# Designing a minibinder for a fucolectin domain

The target is the fucolectin tachylectin-4 pentraxin-1 domain-containing protein of Elopomorpha.

Target sequence: MPNPWWRVDLLQPYSIVSVTITNMGDCCGERIKGAQIRIGNSLGNNGITNPLCSEIHSLGQGATQTFHCPQKMLGRYVTVYIPRTEYLHLCEVEVNALVPDH

Starting binder: NKLKEHLFKIAAKNFGFKSVAELKKKINYKEIKKEDEYTLRFWGELEDGKGEERDYEITFIIKKDSPILKPRFRSSEMTAGNKGAPYATSSN

A model of the two together, with the target as the first chain:
């Protein structure tokens, strides 16, 4: 699967602080390595041009980890993206957002 | 309550329904009010239009004393960019 992705649409921009990821527990936990968490307001190029919140350098099979953005990021779309030929497996994604300030 | 209505719209969009009315017909939901926390949970089968059934859950958690909203998205099956989620498509 070339460049797989998963995305949610929050329908309006939210100020996002971090994203918590639970990796697949059944097998194949190494497949998530190098995944990018991107947050922004664009669907262009499957959202891969949105600003980077964090890269998943390592996350064990079945493990849960919180990935903090470098600063609060305003975004409608949260995308998890693997920039290579791989399968993308996720058990759970939790977006830690602040109430909109608009 | 306008926040609750907005959360229903987010759930409808991400379950793949065109309206909140359609979501309410097909998806289970539960509201939990605690002293300092509000939770709105949705669970059911993801609408993908291809006859595949996938269990999916969206939970919103709001702390009353903090401006934090925690949308939680969970699947009981593998989620891939080319299957499962409403916005997950095959990459070229």
């Amino acid at each position: 699967m070339p460049n797989p992705w998963w995305r949610v649409d929050l329908l309006q921009p939210y100020s996002i602080v971090s994203v918590t990821i639970t990796n697949m527990g059944d097998c194949c936990g190494e497949r998530i390595k190098g995944a990018q968490i991107r947050i922004g307001n664009s669907l262009g190029n499957n959202g891969i041009t949105n600003p980077l919140c964090s890269e998943i350098h390592s996350l064990g099979q079945g493990a849960t980890q919180t990935f903090h953005c470098p600063q609060k990021m305003l975004g409608r779309y949260v995308t998890v993206y693997i920039p290579r030929t791989e399968y993308l497996h996720l058990c759970e994604v939790e977006v830690n957002a602040l109430v909109p300030d608009h | 309550n306008k926040l609750k209505e907005h959360l229903f719209k987010i759930a409808a969009k991400n379950f793949g329904f065109k309206s909140v009315a359609e979501l309410k017909k097909k998806i289970n939901y539960k509201e939990i009010k605690k002293e300092d926390e509000y939770t709105l949970r949705f669970w059911g089968e993801l609408e993908d239009g291809k006859g595949e059934e996938r269990d999916y859950e969206i939970t919103f958690i709001i702390k009353k004393d903090s401006p934090i909203l925690k949308p939680r998205f969970r699947s009981s099956e593998m989620t891939a960019g080319n299957k499962g989620a409403p916005y997950a498509t095959s990459s070229n």

All structures and binding effects described here are predicted by computation, and none has been measured.

## Binder strands 3 and 4 and their surroundings

The first mutant combines I61E, R74F and T89I, and scores level with the starting design, our initial reference. F74 lies against target C91 and E92, which the arginine only grazed, and position 89 moves from target W5 to W6. E61, however, brings a negative charge near target E94, so gains and costs may cancel.

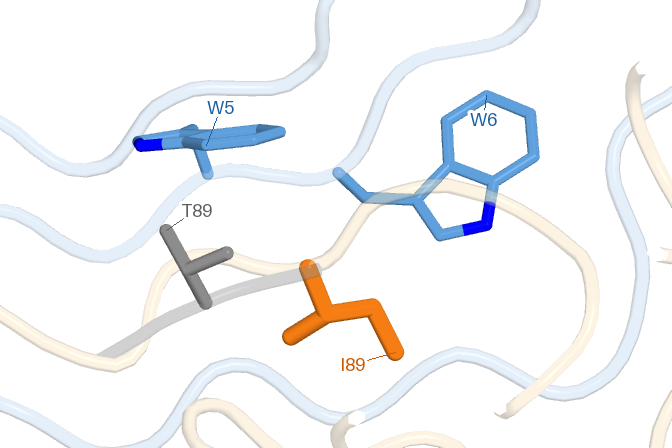
T89I beside target W5 and W6, with the old binder overlaid on the new pose (old side chain gray, new orange, target blue). Here and below, any dashes link polar atoms that lie close in one sampled model; the description keeps to bonds found in a majority of the models.

With I62L and P71M, predicted affinity rises sharply, and this mutant becomes the reference. In strand 3, L62 reaches target V99, a new contact. In strand 4, M71 keeps the proline's backbone hydrogen bond to target V95 and extends to L10 and Y14. Extra hydrophobic contact may help, as may replacing proline, which fits strands poorly, but neither edit is tested alone.

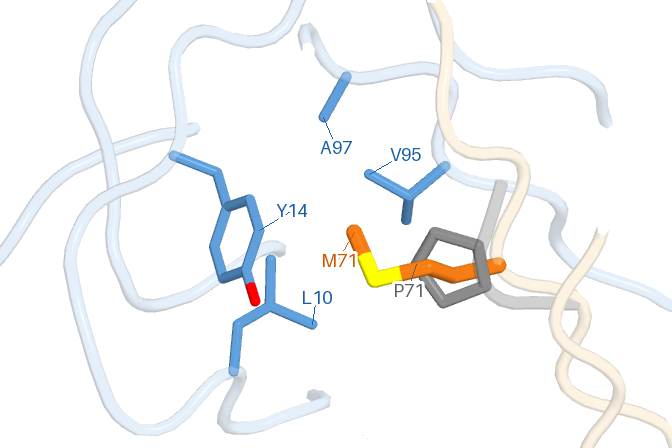
P71M with target L10, Y14, V95 and A97.

Adding I68H and G84M leaves predicted affinity about the same, so the reference stays. Where the isoleucine rested against target N96, H68 hydrogen-bonds to it and touches L98. Binder K70 loses its own bond to N96, suggesting an even trade. Position 84 still only brushes target W6.

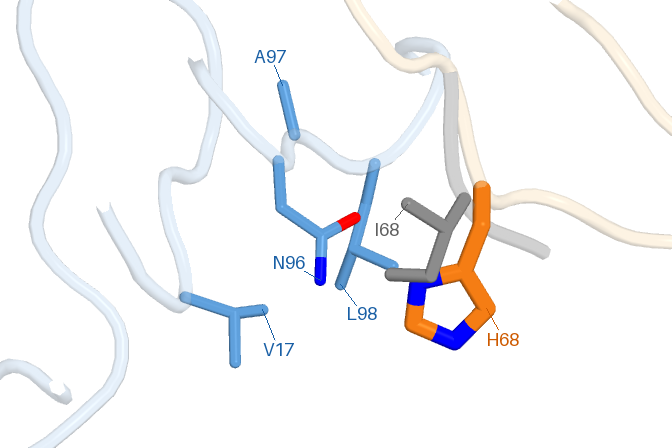
I68H with target V17, N96, A97 and L98.

The mutant carrying N14H, L69V and M71T scores far below the reference. T71 keeps its backbone bond but loses the side-chain contacts with target L10, Y14 and V95. In helix 1, H14 gains target W6 but gives up a hydrogen bond to the D9 backbone, while V69 adds contact with target V99. A small polar threonine may suit this hydrophobic patch poorly, though the other edits could share the blame.

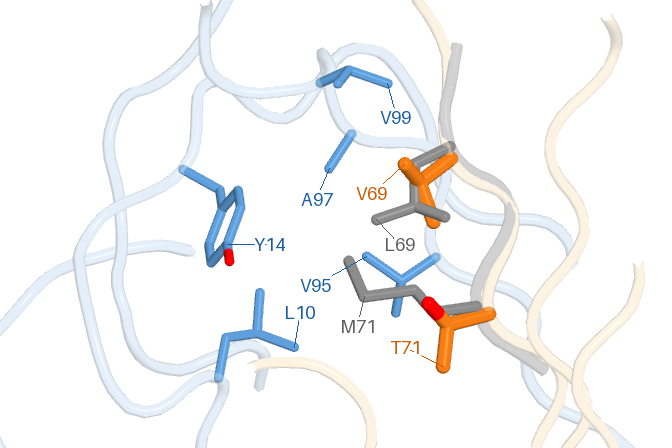
M71T and L69V with target L10, Y14, V95, A97 and V99.

## Helix 1, the tail and the charged face of strand 4

L3I with A88N makes no real difference to predicted affinity. Helix residue 3 loosens its contact with target P100, and position 88, in the binder's C-terminal tail, remains at the fringe of target W5. The P100 contact appears to matter little.

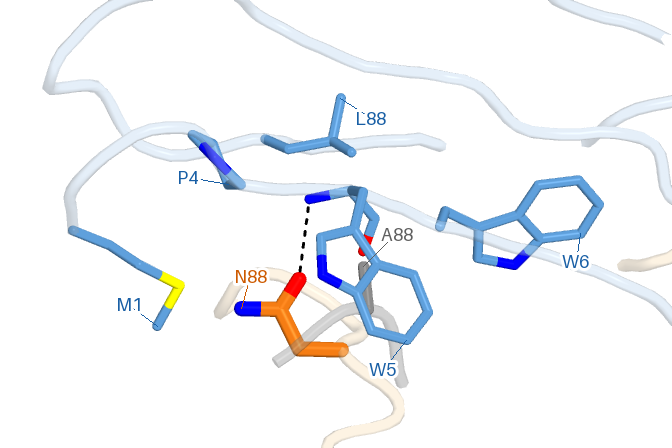
A88N with target M1, P4, W5, W6 and L88.

Next come N14M, R72N and A88F, which together score on a par with the reference. N72 replaces the salt bridge to target E94 with hydrogen bonds to E92 and E94, and F88 reaches target M1, Y87, L88 and H89. Like histidine before it, M14 gains target W6 and loses the bond to D9, so that loss alone is unlikely to explain the earlier drop.

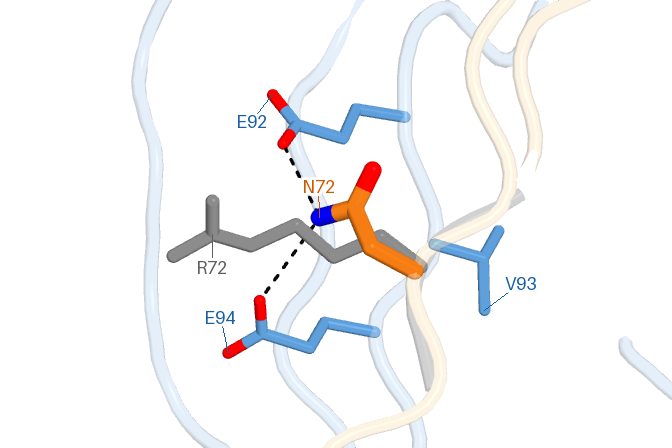
R72N with target E92, V93 and E94.

Predicted affinity falls with K70N, R72H and K83G. Binder K70 and R72 both formed salt bridges with target E94, and their replacements offer hydrogen bonds instead. M71 also loses target Y14, while position 83 stays off the interface. Since the previous mutant tolerates losing one bridge, this acidic patch may need at least one positive partner.

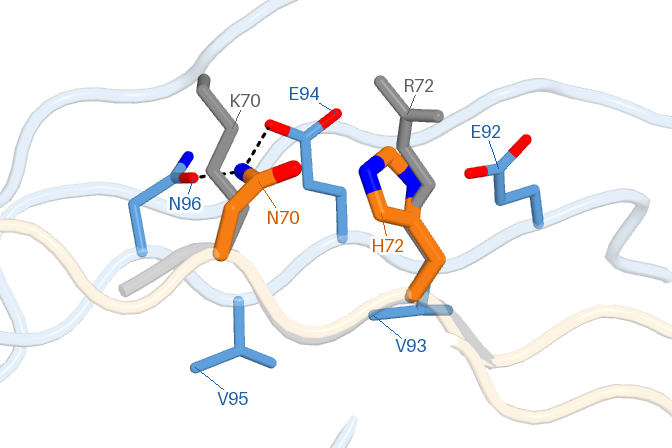
K70N and R72H with target E92, V93, E94, V95 and N96.

## Contacts around the target's N-terminal segment

The combination I32E, D65N and T89Y scores much like the reference. Positions 32 and 65 lie away from the target before and after. Y89 settles against target W5 and bonds to it through the backbone, where the threonine hardly reached, yet these contacts bring no clear gain.

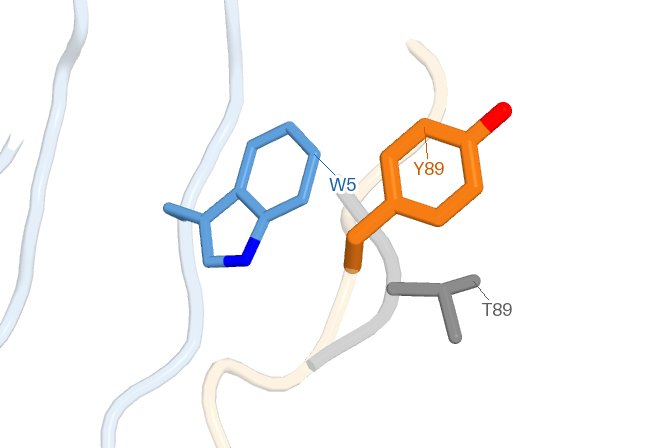
T89Y with target W5.

For I10V, I68V and G84E, predicted affinity holds steady. The shorter V10 keeps target L10 and L11 but loses Y14, V68 still meets target N96, and E84 drifts clear of target W6. Trimming these isoleucines seems to be tolerated.

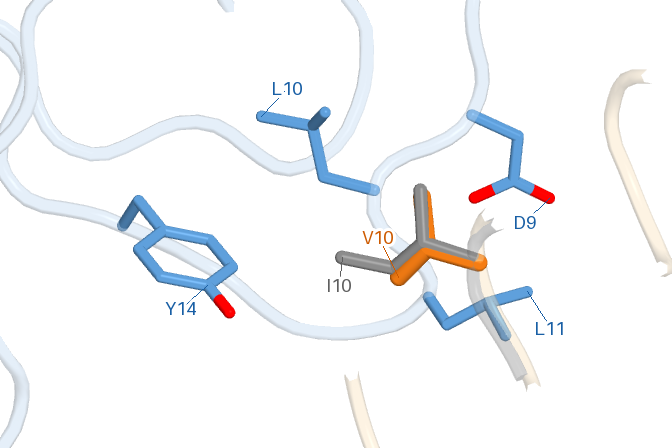
I10V with target D9, L10, L11 and Y14.

H6S and F73W also produce a tie. Binder H6 hydrogen-bonded to target Y14 and the L10 backbone, whereas S6 merely skims Q12 and Y14. W73 retains the phenylalanine's contacts with target W6, V8 and L10 and adds V95. The larger ring may offset the loss in the helix, or both edits may be nearly neutral.

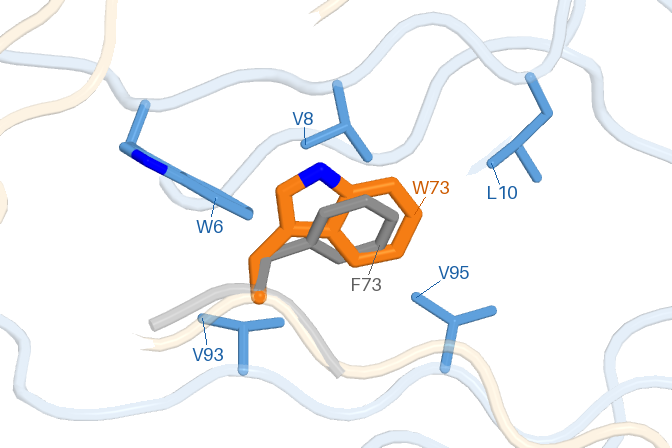
F73W with target W6, V8, L10, V93 and V95.

With A80S and S90P, predicted affinity is essentially unchanged, although the binder sits differently on the target. Position 80 remains out of contact. P90 leans on target W5, which the serine only approached, again without an evident benefit.

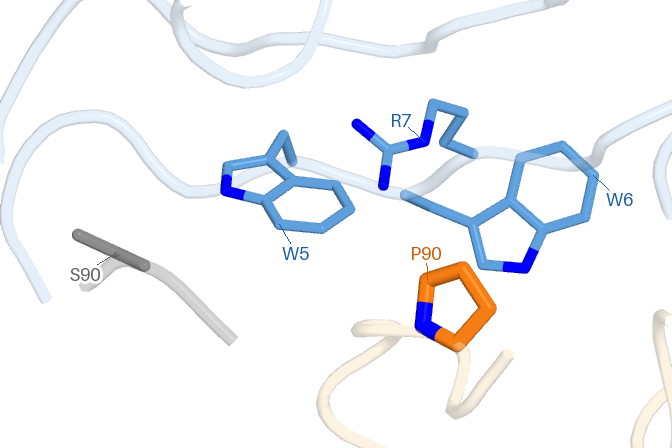
S90P with target W5, W6 and R7, the old binder overlaid on the new pose.

The M71I and A88L mutant scores alongside the reference. Like threonine, I71 keeps the backbone bond to target V95 and loses the methionine's side-chain contacts, so those contacts cannot by themselves explain the earlier large swings. Being hydrophobic may be enough here, or binder L88 may compensate through new contacts with target W6 and L90.

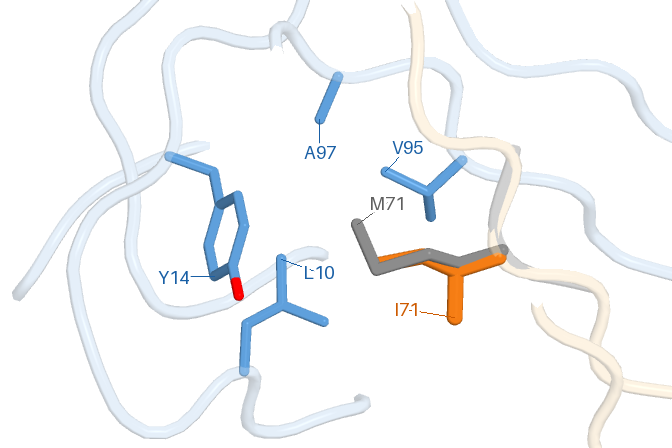
M71I with target L10, Y14, V95 and A97.

Predicted affinity decreases steeply with L69Y, F73I and A80I. I73 still touches target W6 but no longer reaches V8 or L10, and binder H6 loses several contacts. Y69 gains target Y14, A97 and V99, while I80 just grazes target L88. Underfilling the hydrophobic site at 73 is a plausible cause, although the bulky Y69 might also disturb the neighboring helix.

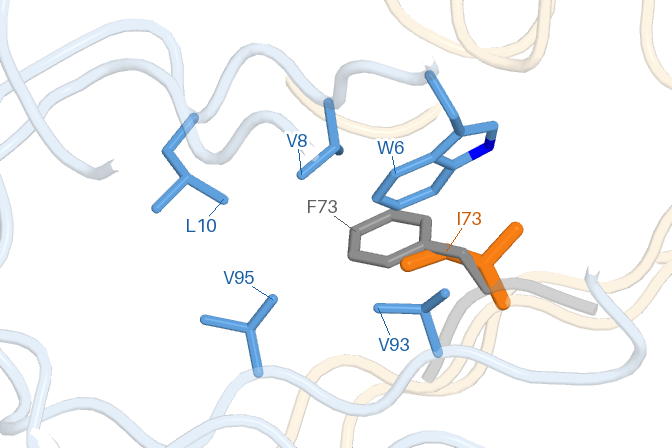
F73I with target W6, V8, L10, V93 and V95.

## The tail, the helix and the middle of strand 4

F15L, Y87F and A88S increase predicted affinity, making this mutant the new reference. Binder positions 87 and 88 previously only brushed target W5. Now F87 rests on W6, and S88 lies against W5 and R7, with a backbone hydrogen bond to R7. Binder S90 also pairs with the W5 backbone, while position 15 stays off the interface. A better-seated tail is a reasonable inference, but the I68H and G84M mutant made the same backbone bonds without a gain.

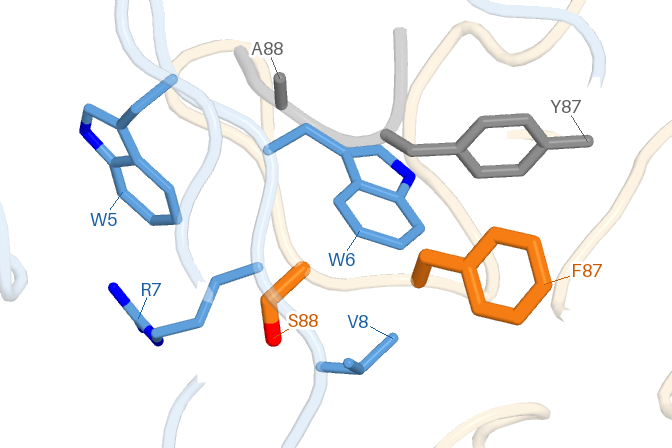
A88S and Y87F with target W5, W6, R7 and V8, the old binder overlaid on the new pose.

Against this reference, A80D and F87M score about even. D80 forms a backbone-mediated hydrogen bond with target H89, where the alanine made no contact. M87 takes over the contact with target W6, suggesting that this position does not require a ring.

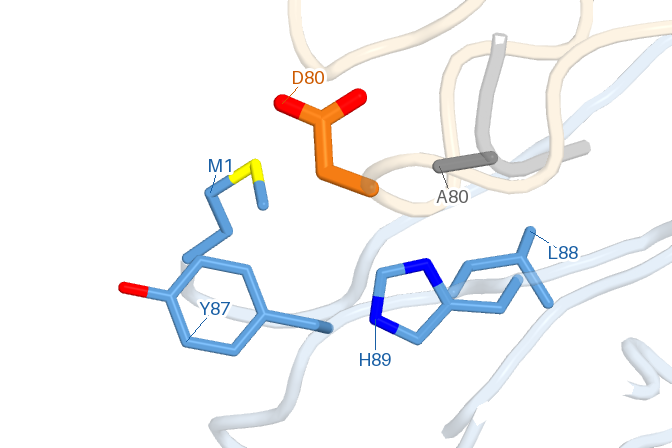
A80D with target M1, Y87, L88 and H89, the old binder overlaid on the new pose.

Predicted affinity hardly moves with K9R, I10L and L62F. Position 9 stays at the edge of target L11, and F62 meets target V99 as the leucine did. The leucine at binder position 10 keeps target L10 but loses L11 and Y14, again suggesting some freedom in this side chain's shape.

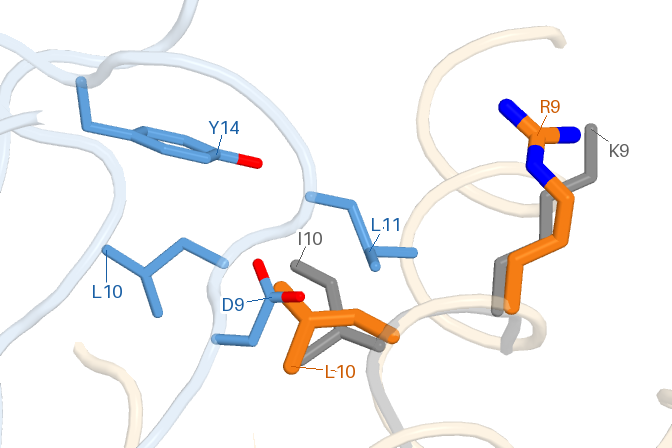
I10L and K9R with target D9, L10, L11 and Y14.

With N1D, R72K and F73I, predicted affinity falls a long way. Position 1 makes no contact, and K72 preserves the salt bridge to target E94, though it loses E92. I73 once more fails to reach target V8 and L10. Both mutants containing F73I fall heavily while the one with tryptophan holds, which points to the missing ring, although F73I never appears alone.

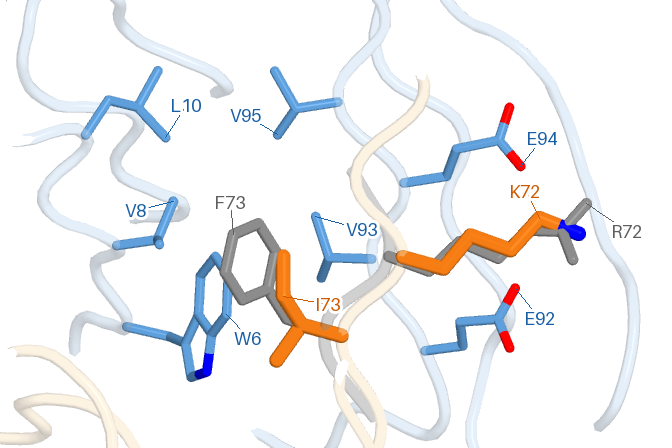
F73I and R72K with target W6, V8, L10, E92, V93, E94 and V95.

## What the target asks of a binder

The best design carries I62L, P71M, F15L, Y87F and A88S. It scores far above the start, and its interface is predicted with confidence.

Final binder: NKLKEHLFKIAAKNLGFKSVAELKKKINYKEIKKEDEYTLRFWGELEDGKGEERDYEITFILKKDSPILKMRFRSSEMTAGNKGAPFSTSSN

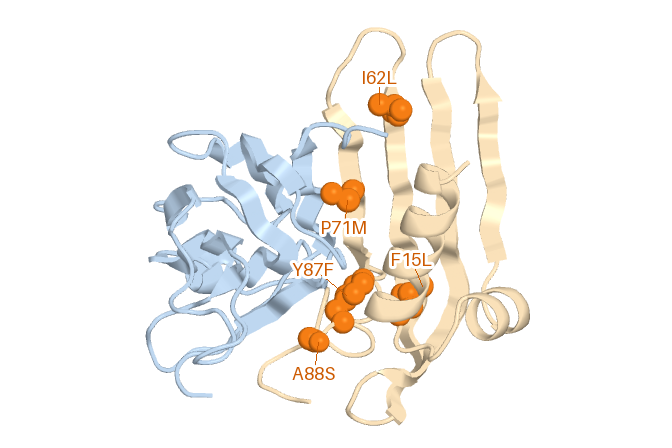
The final complex, with the target pale blue, the binder pale orange and side chains changed from the start as orange spheres.

The predictions favor a binder that pairs its backbone with the target's C-terminal strand, with positions 67, 69, 71, 73 and 75 bonding to target V99, A97, V95, V93 and C91. Along this stretch, they favor a large aromatic at 73 to cover target W6, V8 and L10, and a hydrophobic residue such as methionine or isoleucine at 71. On the opposite face, binder K70, R72 and R74 complement target E92 and E94.

Around that core, the preferred designs place leucine or phenylalanine at 62 against target V99 and an aliphatic residue at 10 against target L10. Their tail follows target W5 to R7, with phenylalanine or methionine at 87 and serine at 88.

The changes to avoid, each inferred from combined edits, are shrinking 73 to isoleucine, putting threonine at 71, and removing the positive charges at 70 and 72 together. Extra contacts at the margins seldom raise predicted affinity.